Substitutions in a nanobody designed against a biotin carboxyl carrier protein

The target is the biotin carboxyl carrier protein subunit of a bacterial acetyl-CoA carboxylase.

Target sequence: MGNLVSPLAGNVWKINVSVGDVVEMDDEVIILEALKMETPIYASDAGTVVKIAVKEGESVSEDQVLVVIE

Starting nanobody, numbered sequentially and not by an antibody scheme: QVQLQESGGGLVQPGGSLRLSCAASGLTSSIKLAGWFRQAPGKEREFVAMIKWDTGITDYADSVKGRFTISRDNGKNTVYLQMDSLKPEDTAVYYCAAHRRVSRRYRLPEKYSSWGQGTQVTVSS

Computed backbone of the complex, before any changes:
Amino acid sequence: MGNLVSPLAGNVWKINVSVGDVVEMDDEVIILEALKMETPIYASDAGTVVKIAVKEGESVSEDQVLVVIE
Amino acid sequence: QVQLQESGGGLVQPGGSLRLSCAASGLTSSIKLAGWFRQAPGKEREFVAMIKWDTGITDYADSVKGRFTISRDNGKNTVYLQMDSLKPEDTAVYYCAAHRRVSRRYRLPEKYSSWGQGTQVTVSS
Repeated sequence: MGNLVSPLAGNVWKINVSVGDVVEMDDEVIILEALKMETPIYASDAGTVVKIAVKEGESVSEDQVLVVIE
Repeated sequence: QVQLQESGGGLVQPGGSLRLSCAASGLTSSIKLAGWFRQAPGKEREFVAMIKWDTGITDYADSVKGRFTISRDNGKNTVYLQMDSLKPEDTAVYYCAAHRRVSRRYRLPEKYSSWGQGTQVTVSS
């Protein structure tokens, strides 16, 4: 539980969750475009999405908070 | 709440082709991940192929890569498995599976919440 952060700089290609969604470990939460490749970002634990801190199309930096899961 | 039904299995000679279909009904708007698994007599159910519903991204077991193609119909809730260059080792009951979210562990059968009843594929001379 906690913050799901970006592992690298990239662009938010797709957000696969909404606030209120229950996720499990290894669920695909966000897909980034980084280094000309799809980079899926997976939930590290089970929980409920309480905040989505980015929008599709947004550029993000390494360690930037993407989604908050509690 | 998603029901799956496979069809298209049968008997085919080595080197032949078959096309399996998996029709989804019920709460089909919830499907985000679909796949095919197979089970040969005396073996565990094994991963064959998967497709991400929204993006069309696919993955395959090494043993079928280059011979099998998973796809979905844009206008229908149907998943296909085109099987070419069939070998006796491909003999199994083939199961369609679906789930409401993509998981990185999509090769594991337990990550799929909906299953068809299976269709037999037999490759024999």

All structures and binding outcomes here are computed predictions, and none has been measured.

The first variant makes the substitution R104N in the binder's CDR3. R104 forms a salt bridge and a backbone hydrogen bond with target D26, and lies against target Y42. Carrying R104N, the binder is predicted to bind worse than the starting design, which stays as the template (the best design so far). The variant cannot be placed reliably on the target, but a short, neutral asparagine would be expected to forfeit the charge pairing.

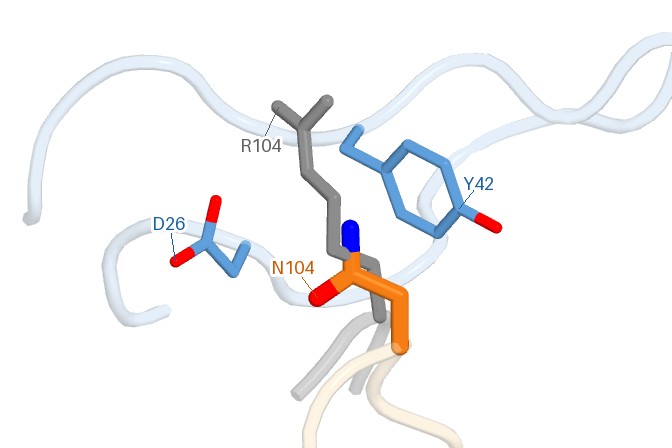
R104N beside target D26 and Y42, with the old side chain in gray, the new one in orange and target residues in blue. Throughout, dashed lines are the polar contacts of just the one model drawn; only those that persist from model to model count as bonds in the text.

S103H replaces a CDR3 serine that only grazes target D26 and D27. Predicted affinity goes up, and this variant becomes the template. The histidine hydrogen-bonds to the backbone of target M25 and rests against D26, so its polar ring probably spans a gap that serine cannot. Elsewhere, binder D54 and R105 lose their salt bridges to target K14 and D26, respectively, while binder D54 and T55 settle against K14, and T55 also meets target W13.

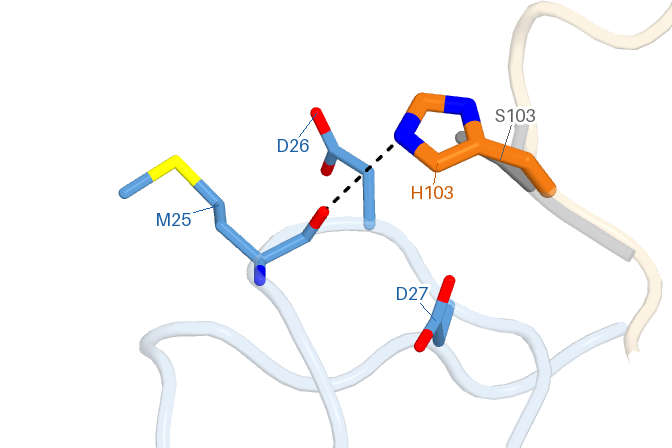
S103H with target M25, D26 and D27.

R101L removes a CDR3 arginine that pairs with target D21 and D27 and hydrogen-bonds to the backbone of target N16. Introduced into the binder, it leaves the computed affinity about the same, and the template keeps arginine. Leucine lies against target N16, V17 and D27, while binder T55 loses its contact with target K14. The new nonpolar contact may offset the lost salt bridges, which are often worth little when exposed to water.

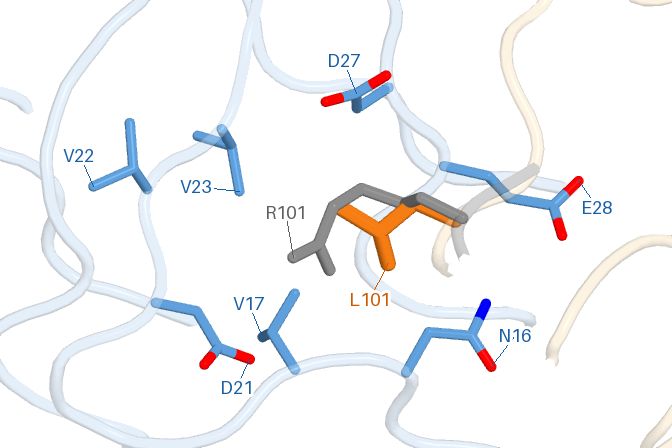
R101L with target N16, V17, D21, V22, V23, D27 and E28.

The next variant combines T55V in CDR2 with R100I in CDR3. T55 sits against target W13 and K14, whereas R100 just brushes target V22. The change seems to help predicted binding a great deal, and both substitutions join S103H in the template. V55 contacts target K14 and I31, and I100 has no lasting target contact. Binder D54 regains its salt bridge to target K14, while binder R101 loses the one to target D27. Valine swaps threonine's hydroxyl for a methyl, which plausibly suits I31 and the hydrocarbon stem of K14. Still, I100 could act through loop shape, and neither substitution can be credited alone.

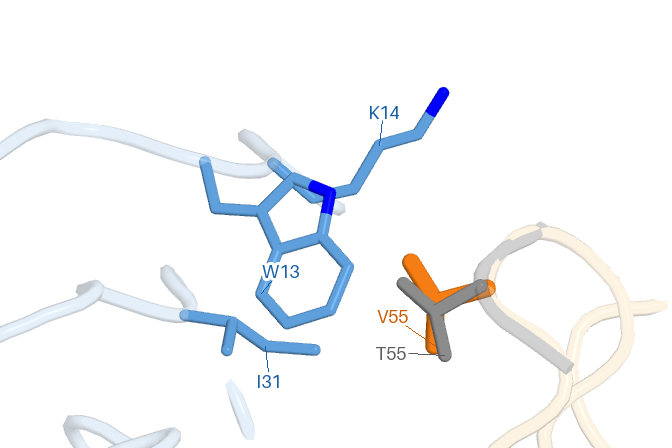
T55V with target W13, K14 and I31.

R104H puts histidine in place of the arginine that pairs with target D26 and leans on target Y42. The model estimates that this greatly diminishes binding. Histidine keeps the backbone hydrogen bond and touches both target residues, and binder R101 gains a hydrogen bond to the backbone of target N16. The salt bridge to D26 is gone, however, and that is the likely cost of a shorter, mostly uncharged side chain.

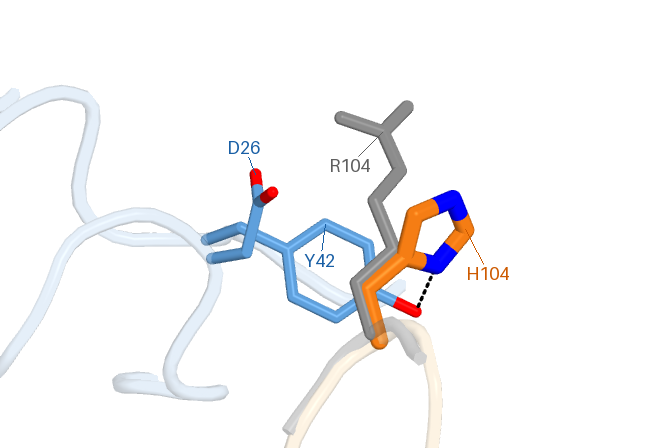
R104H with target D26 and Y42.

V55L and H103M together replace the valine touching target K14 and I31 and the histidine bonded to the backbone of target M25. As a pair, they appear to strongly disfavor binding in the prediction. L55 only skims K14 and I31, M103 makes glancing contact with target D26, D27, E28 and Y42, and binder K52 no longer rests against target E28. Methionine cannot reproduce the histidine's hydrogen bond, and leucine may be the wrong shape for valine's spot. Either could account for the drop.

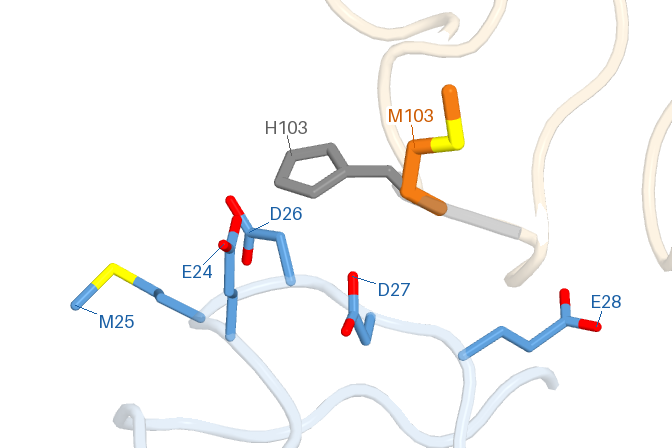
H103M with target E24, M25, D26, D27 and E28.

V55W with H103I changes the same positions, again facing target K14 and I31 on one side and target M25 and D26 on the other. Carrying both, the binder is expected to bind far worse than the template. Tryptophan keeps valine's partners and reaches target N16, but isoleucine loses the M25 bond and hardly engages the target. Binder D54 lets go of K14, and binder K52 sits less closely on target E28, although binder R101 gains salt bridges to target E24 and D27. The bulky indole may crowd its CDR2 neighbors, but its effect cannot be separated from the loss of histidine.

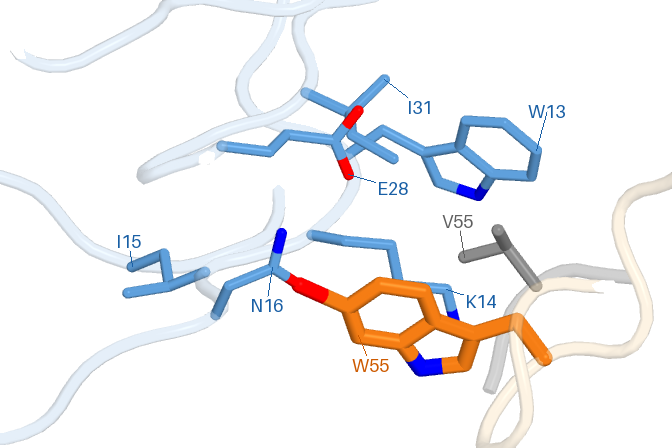
V55W with target W13, K14, I15, N16, E28 and I31.

V102A trims a CDR3 valine that lies against target E28 and shares a backbone hydrogen bond with it. Predicted affinity goes down. Alanine retains both interactions, while binder R101 shifts from target D21 toward a salt bridge with target D27, which binder H103 now also touches. The contacts offer no clear explanation, though valine may bury more surface or hold the backbone in a more extended shape.

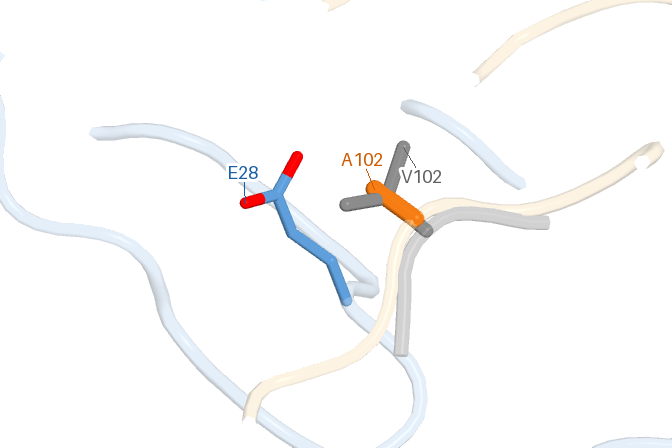
V102A with target E28.

K52R in CDR2 comes together with R104H, replacing the residues that form salt bridges to target E28 and D26, respectively. Introduced into the binder, the pair severely compromises modelled affinity. No dependable bound arrangement emerges, so there are no new contacts to read. R104H already carries a large predicted penalty alone, which leaves the effect of K52R unknown.

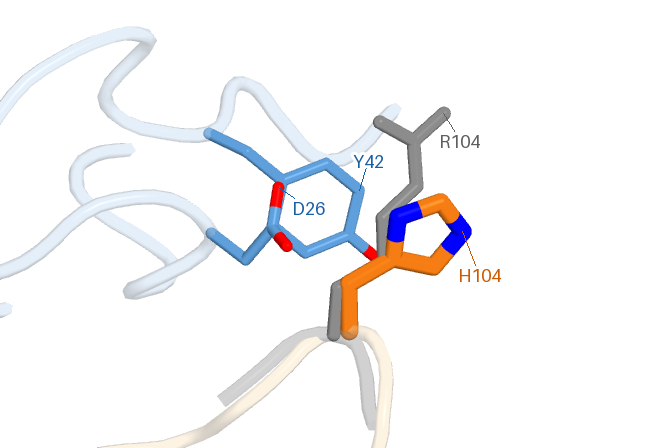
R104H, from the variant that also carries K52R, with target D26 and Y42.

R104V places a small, branched hydrophobic residue where arginine meets target D26 and Y42. The change seems to hurt predicted binding badly. Valine still touches both residues and keeps the backbone hydrogen bond, leaving the salt bridge as the only interaction lost. Together with the asparagine and histidine variants, this suggests that the position needs a positive charge with enough reach to meet D26.

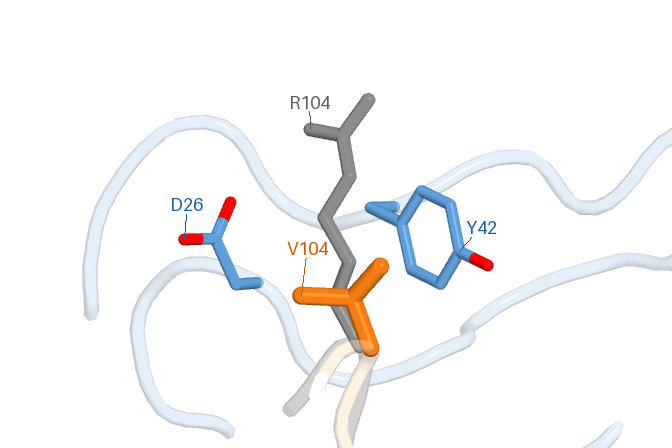
R104V with target D26 and Y42.

H103K exchanges the histidine that rests on target D26 and bonds to the backbone of target M25. The model estimates that it diminishes binding. Lysine gives up those contacts and forms salt bridges with target E24 and D27. A positive charge looks attractive beside so many acids, but a flexible lysine pairing with solvated carboxylates may be worth less than a compact ring with a well-placed hydrogen bond.

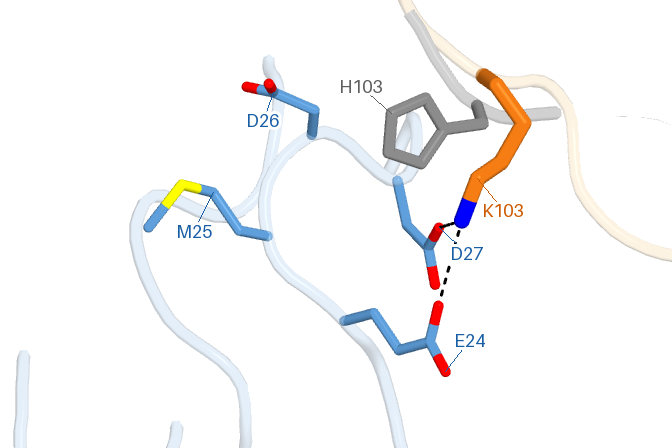
H103K with target E24, M25, D26 and D27.

D54P with R104H replaces the CDR2 aspartate that pairs with target K14 and the arginine that pairs with target D26. Taken together, they appear to weigh heavily against binding in the model. The binder's placement is too uncertain to assign contacts. Proline removes a charge and restricts the backbone, but R104H could explain the result without it.

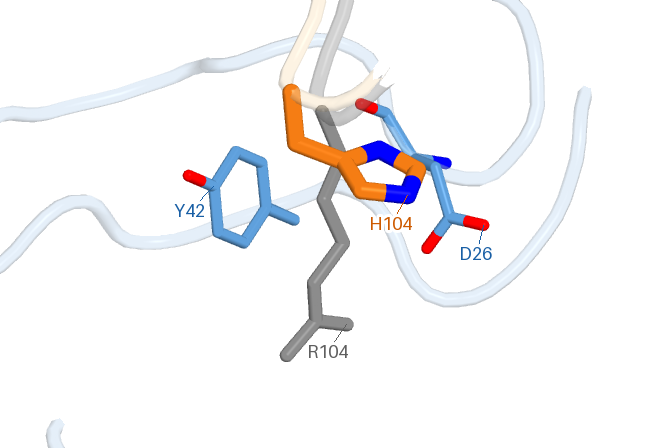
R104H with target D26 and Y42, shown with the variant laid onto the template's pose.

I57A shortens a CDR2 isoleucine that lies against target E38. Carrying I57A, the binder is predicted to bind worse than the template. Alanine scarcely reaches E38, so isoleucine's bulk probably supplies useful contact. Even a charged residue like glutamate has methylene groups that a hydrophobic side chain can cover.

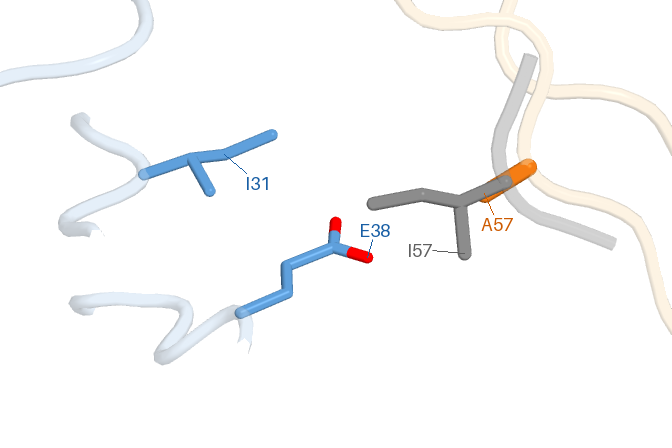
I57A with target I31 and E38.

V102R introduces a positive charge where valine contacts target E28 and bonds to its backbone. Computed affinity falls sharply. Arginine keeps those interactions and adds a salt bridge to E28 and a hydrogen bond to target N16. Meanwhile, binder K52, D54 and R101 lose close contact with target E28, K14 and D21, respectively. The long side chain may win its own contacts at the expense of its neighbors' fit.

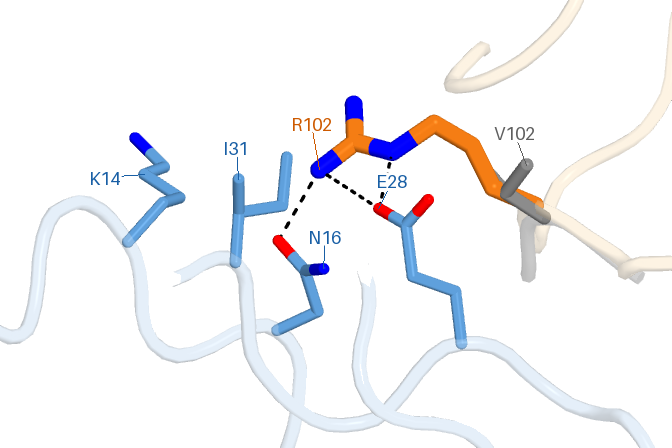
V102R with target K14, N16, E28 and I31.

K52H with R101Y replaces the lysine paired with target E28 and the arginine that pairs with target D21 and touches D27. Introduced together, they give a much weaker predicted affinity. H52 touches and hydrogen-bonds to E28, while Y101 lies against D27 and bonds to the backbone of target V22. Both positions lose their salt bridges. The earlier tolerance of R101L points suspicion at K52H, but that was another side chain in another template, so the blame remains uncertain.

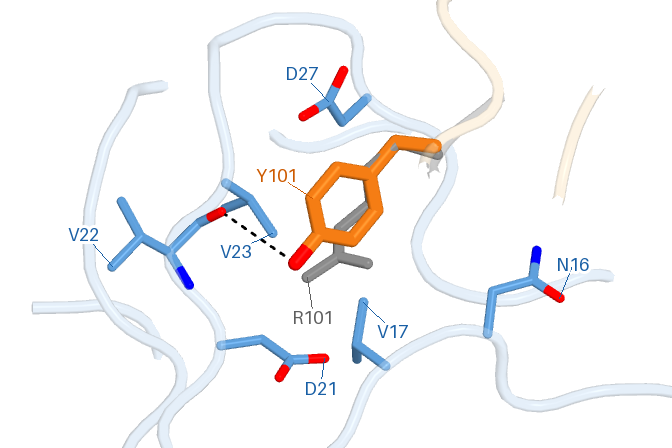
R101Y with target N16, V17, D21, V22, V23 and D27.

V102N swaps the valine against target E28 for a polar residue of similar size. The change seems to hurt considerably in the prediction. Asparagine keeps valine's contacts and adds a hydrogen bond to E28. Binder R101 and R105 gain salt bridges to target D27 and D26, though R101 loosens against target D21. That loosening also occurs with alanine and arginine here, suggesting that the beta-branched valine helps set the shape of the loop.

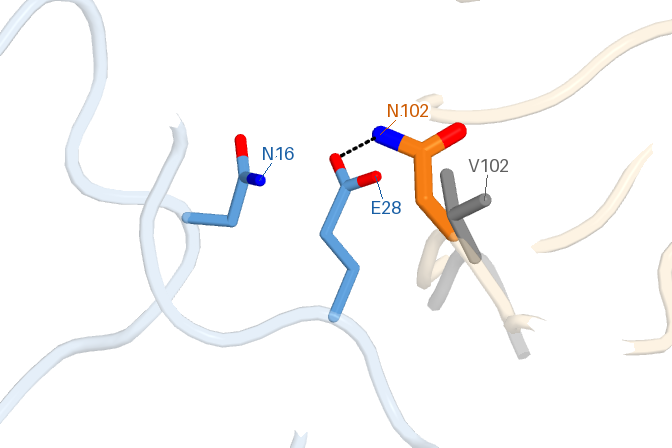
V102N with target N16 and E28.

L33Q with H103S changes a CDR1 leucine that has no persistent target contact and reverts the histidine at target M25 and D26 to serine. Taken together, they appear to strongly disfavor modelled binding. Q33 likewise makes no stable contact, and S103 loses the M25 bond and only brushes target D26 and D27, although binder R105 regains its salt bridge to D26. This agrees with the earlier predicted gain from S103H, but L33Q may add a cost within the nanobody itself.

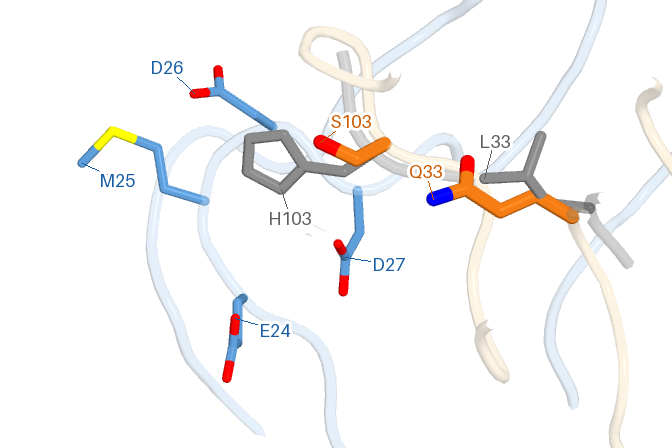
H103S and L33Q with target E24, M25, D26 and D27.

The best design overall is therefore the template carrying T55V, R100I and S103H. It is predicted to bind far better than the starting nanobody, with moderate confidence in the modelled interface.

Final sequence: QVQLQESGGGLVQPGGSLRLSCAASGLTSSIKLAGWFRQAPGKEREFVAMIKWDVGITDYADSVKGRFTISRDNGKNTVYLQMDSLKPEDTAVYYCAAHIRVHRRYRLPEKYSSWGQGTQVTVSS

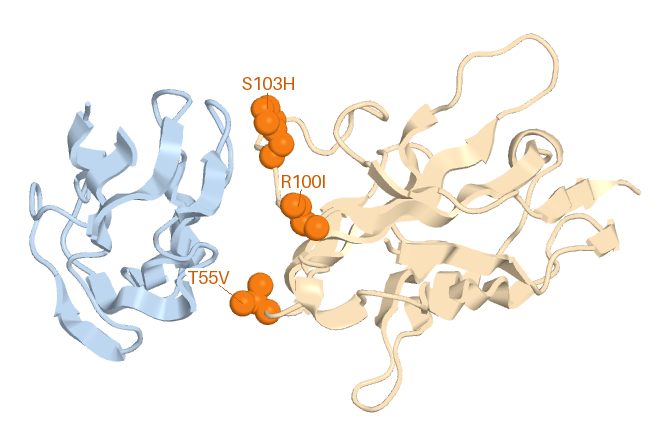
The whole final complex, with the target in pale blue, the binder in pale orange and the side chains that differ from the start as orange spheres.

The predictions favor a binder whose CDR3 runs along the target's acidic stretch from E24 to E28, with backbone hydrogen bonds from binder positions 102 and 104. They prefer valine at 102 against target E28, histidine at 103 to reach the backbone of target M25, and arginine at 104 to pair with target D26 and lean on Y42. Position 101 seems more forgiving, since leucine matches arginine in the template where it is tried. Binder K111 also pairs with target E24, though no substitution tests it.

In CDR2, the favored design pairs K52 with target E28 and D54 with target K14, although neither is changed alone. It also places medium-sized hydrophobic residues against the target, with V55 at K14 and I31 and I57 at E38. V55 and the CDR3 residue I100 are best kept together, since their predicted benefit is seen only as a pair.

The predictions argue against removing the charge at binder position 104, replacing V102 or H103, and shrinking I57. Larger residues at 55 are suspect, but are tried only alongside a change at 103. Extra salt bridges and hydrogen bonds are no sure gain on this acidic surface, as the variants that add them by replacing V102 or H103 are all predicted to bind worse.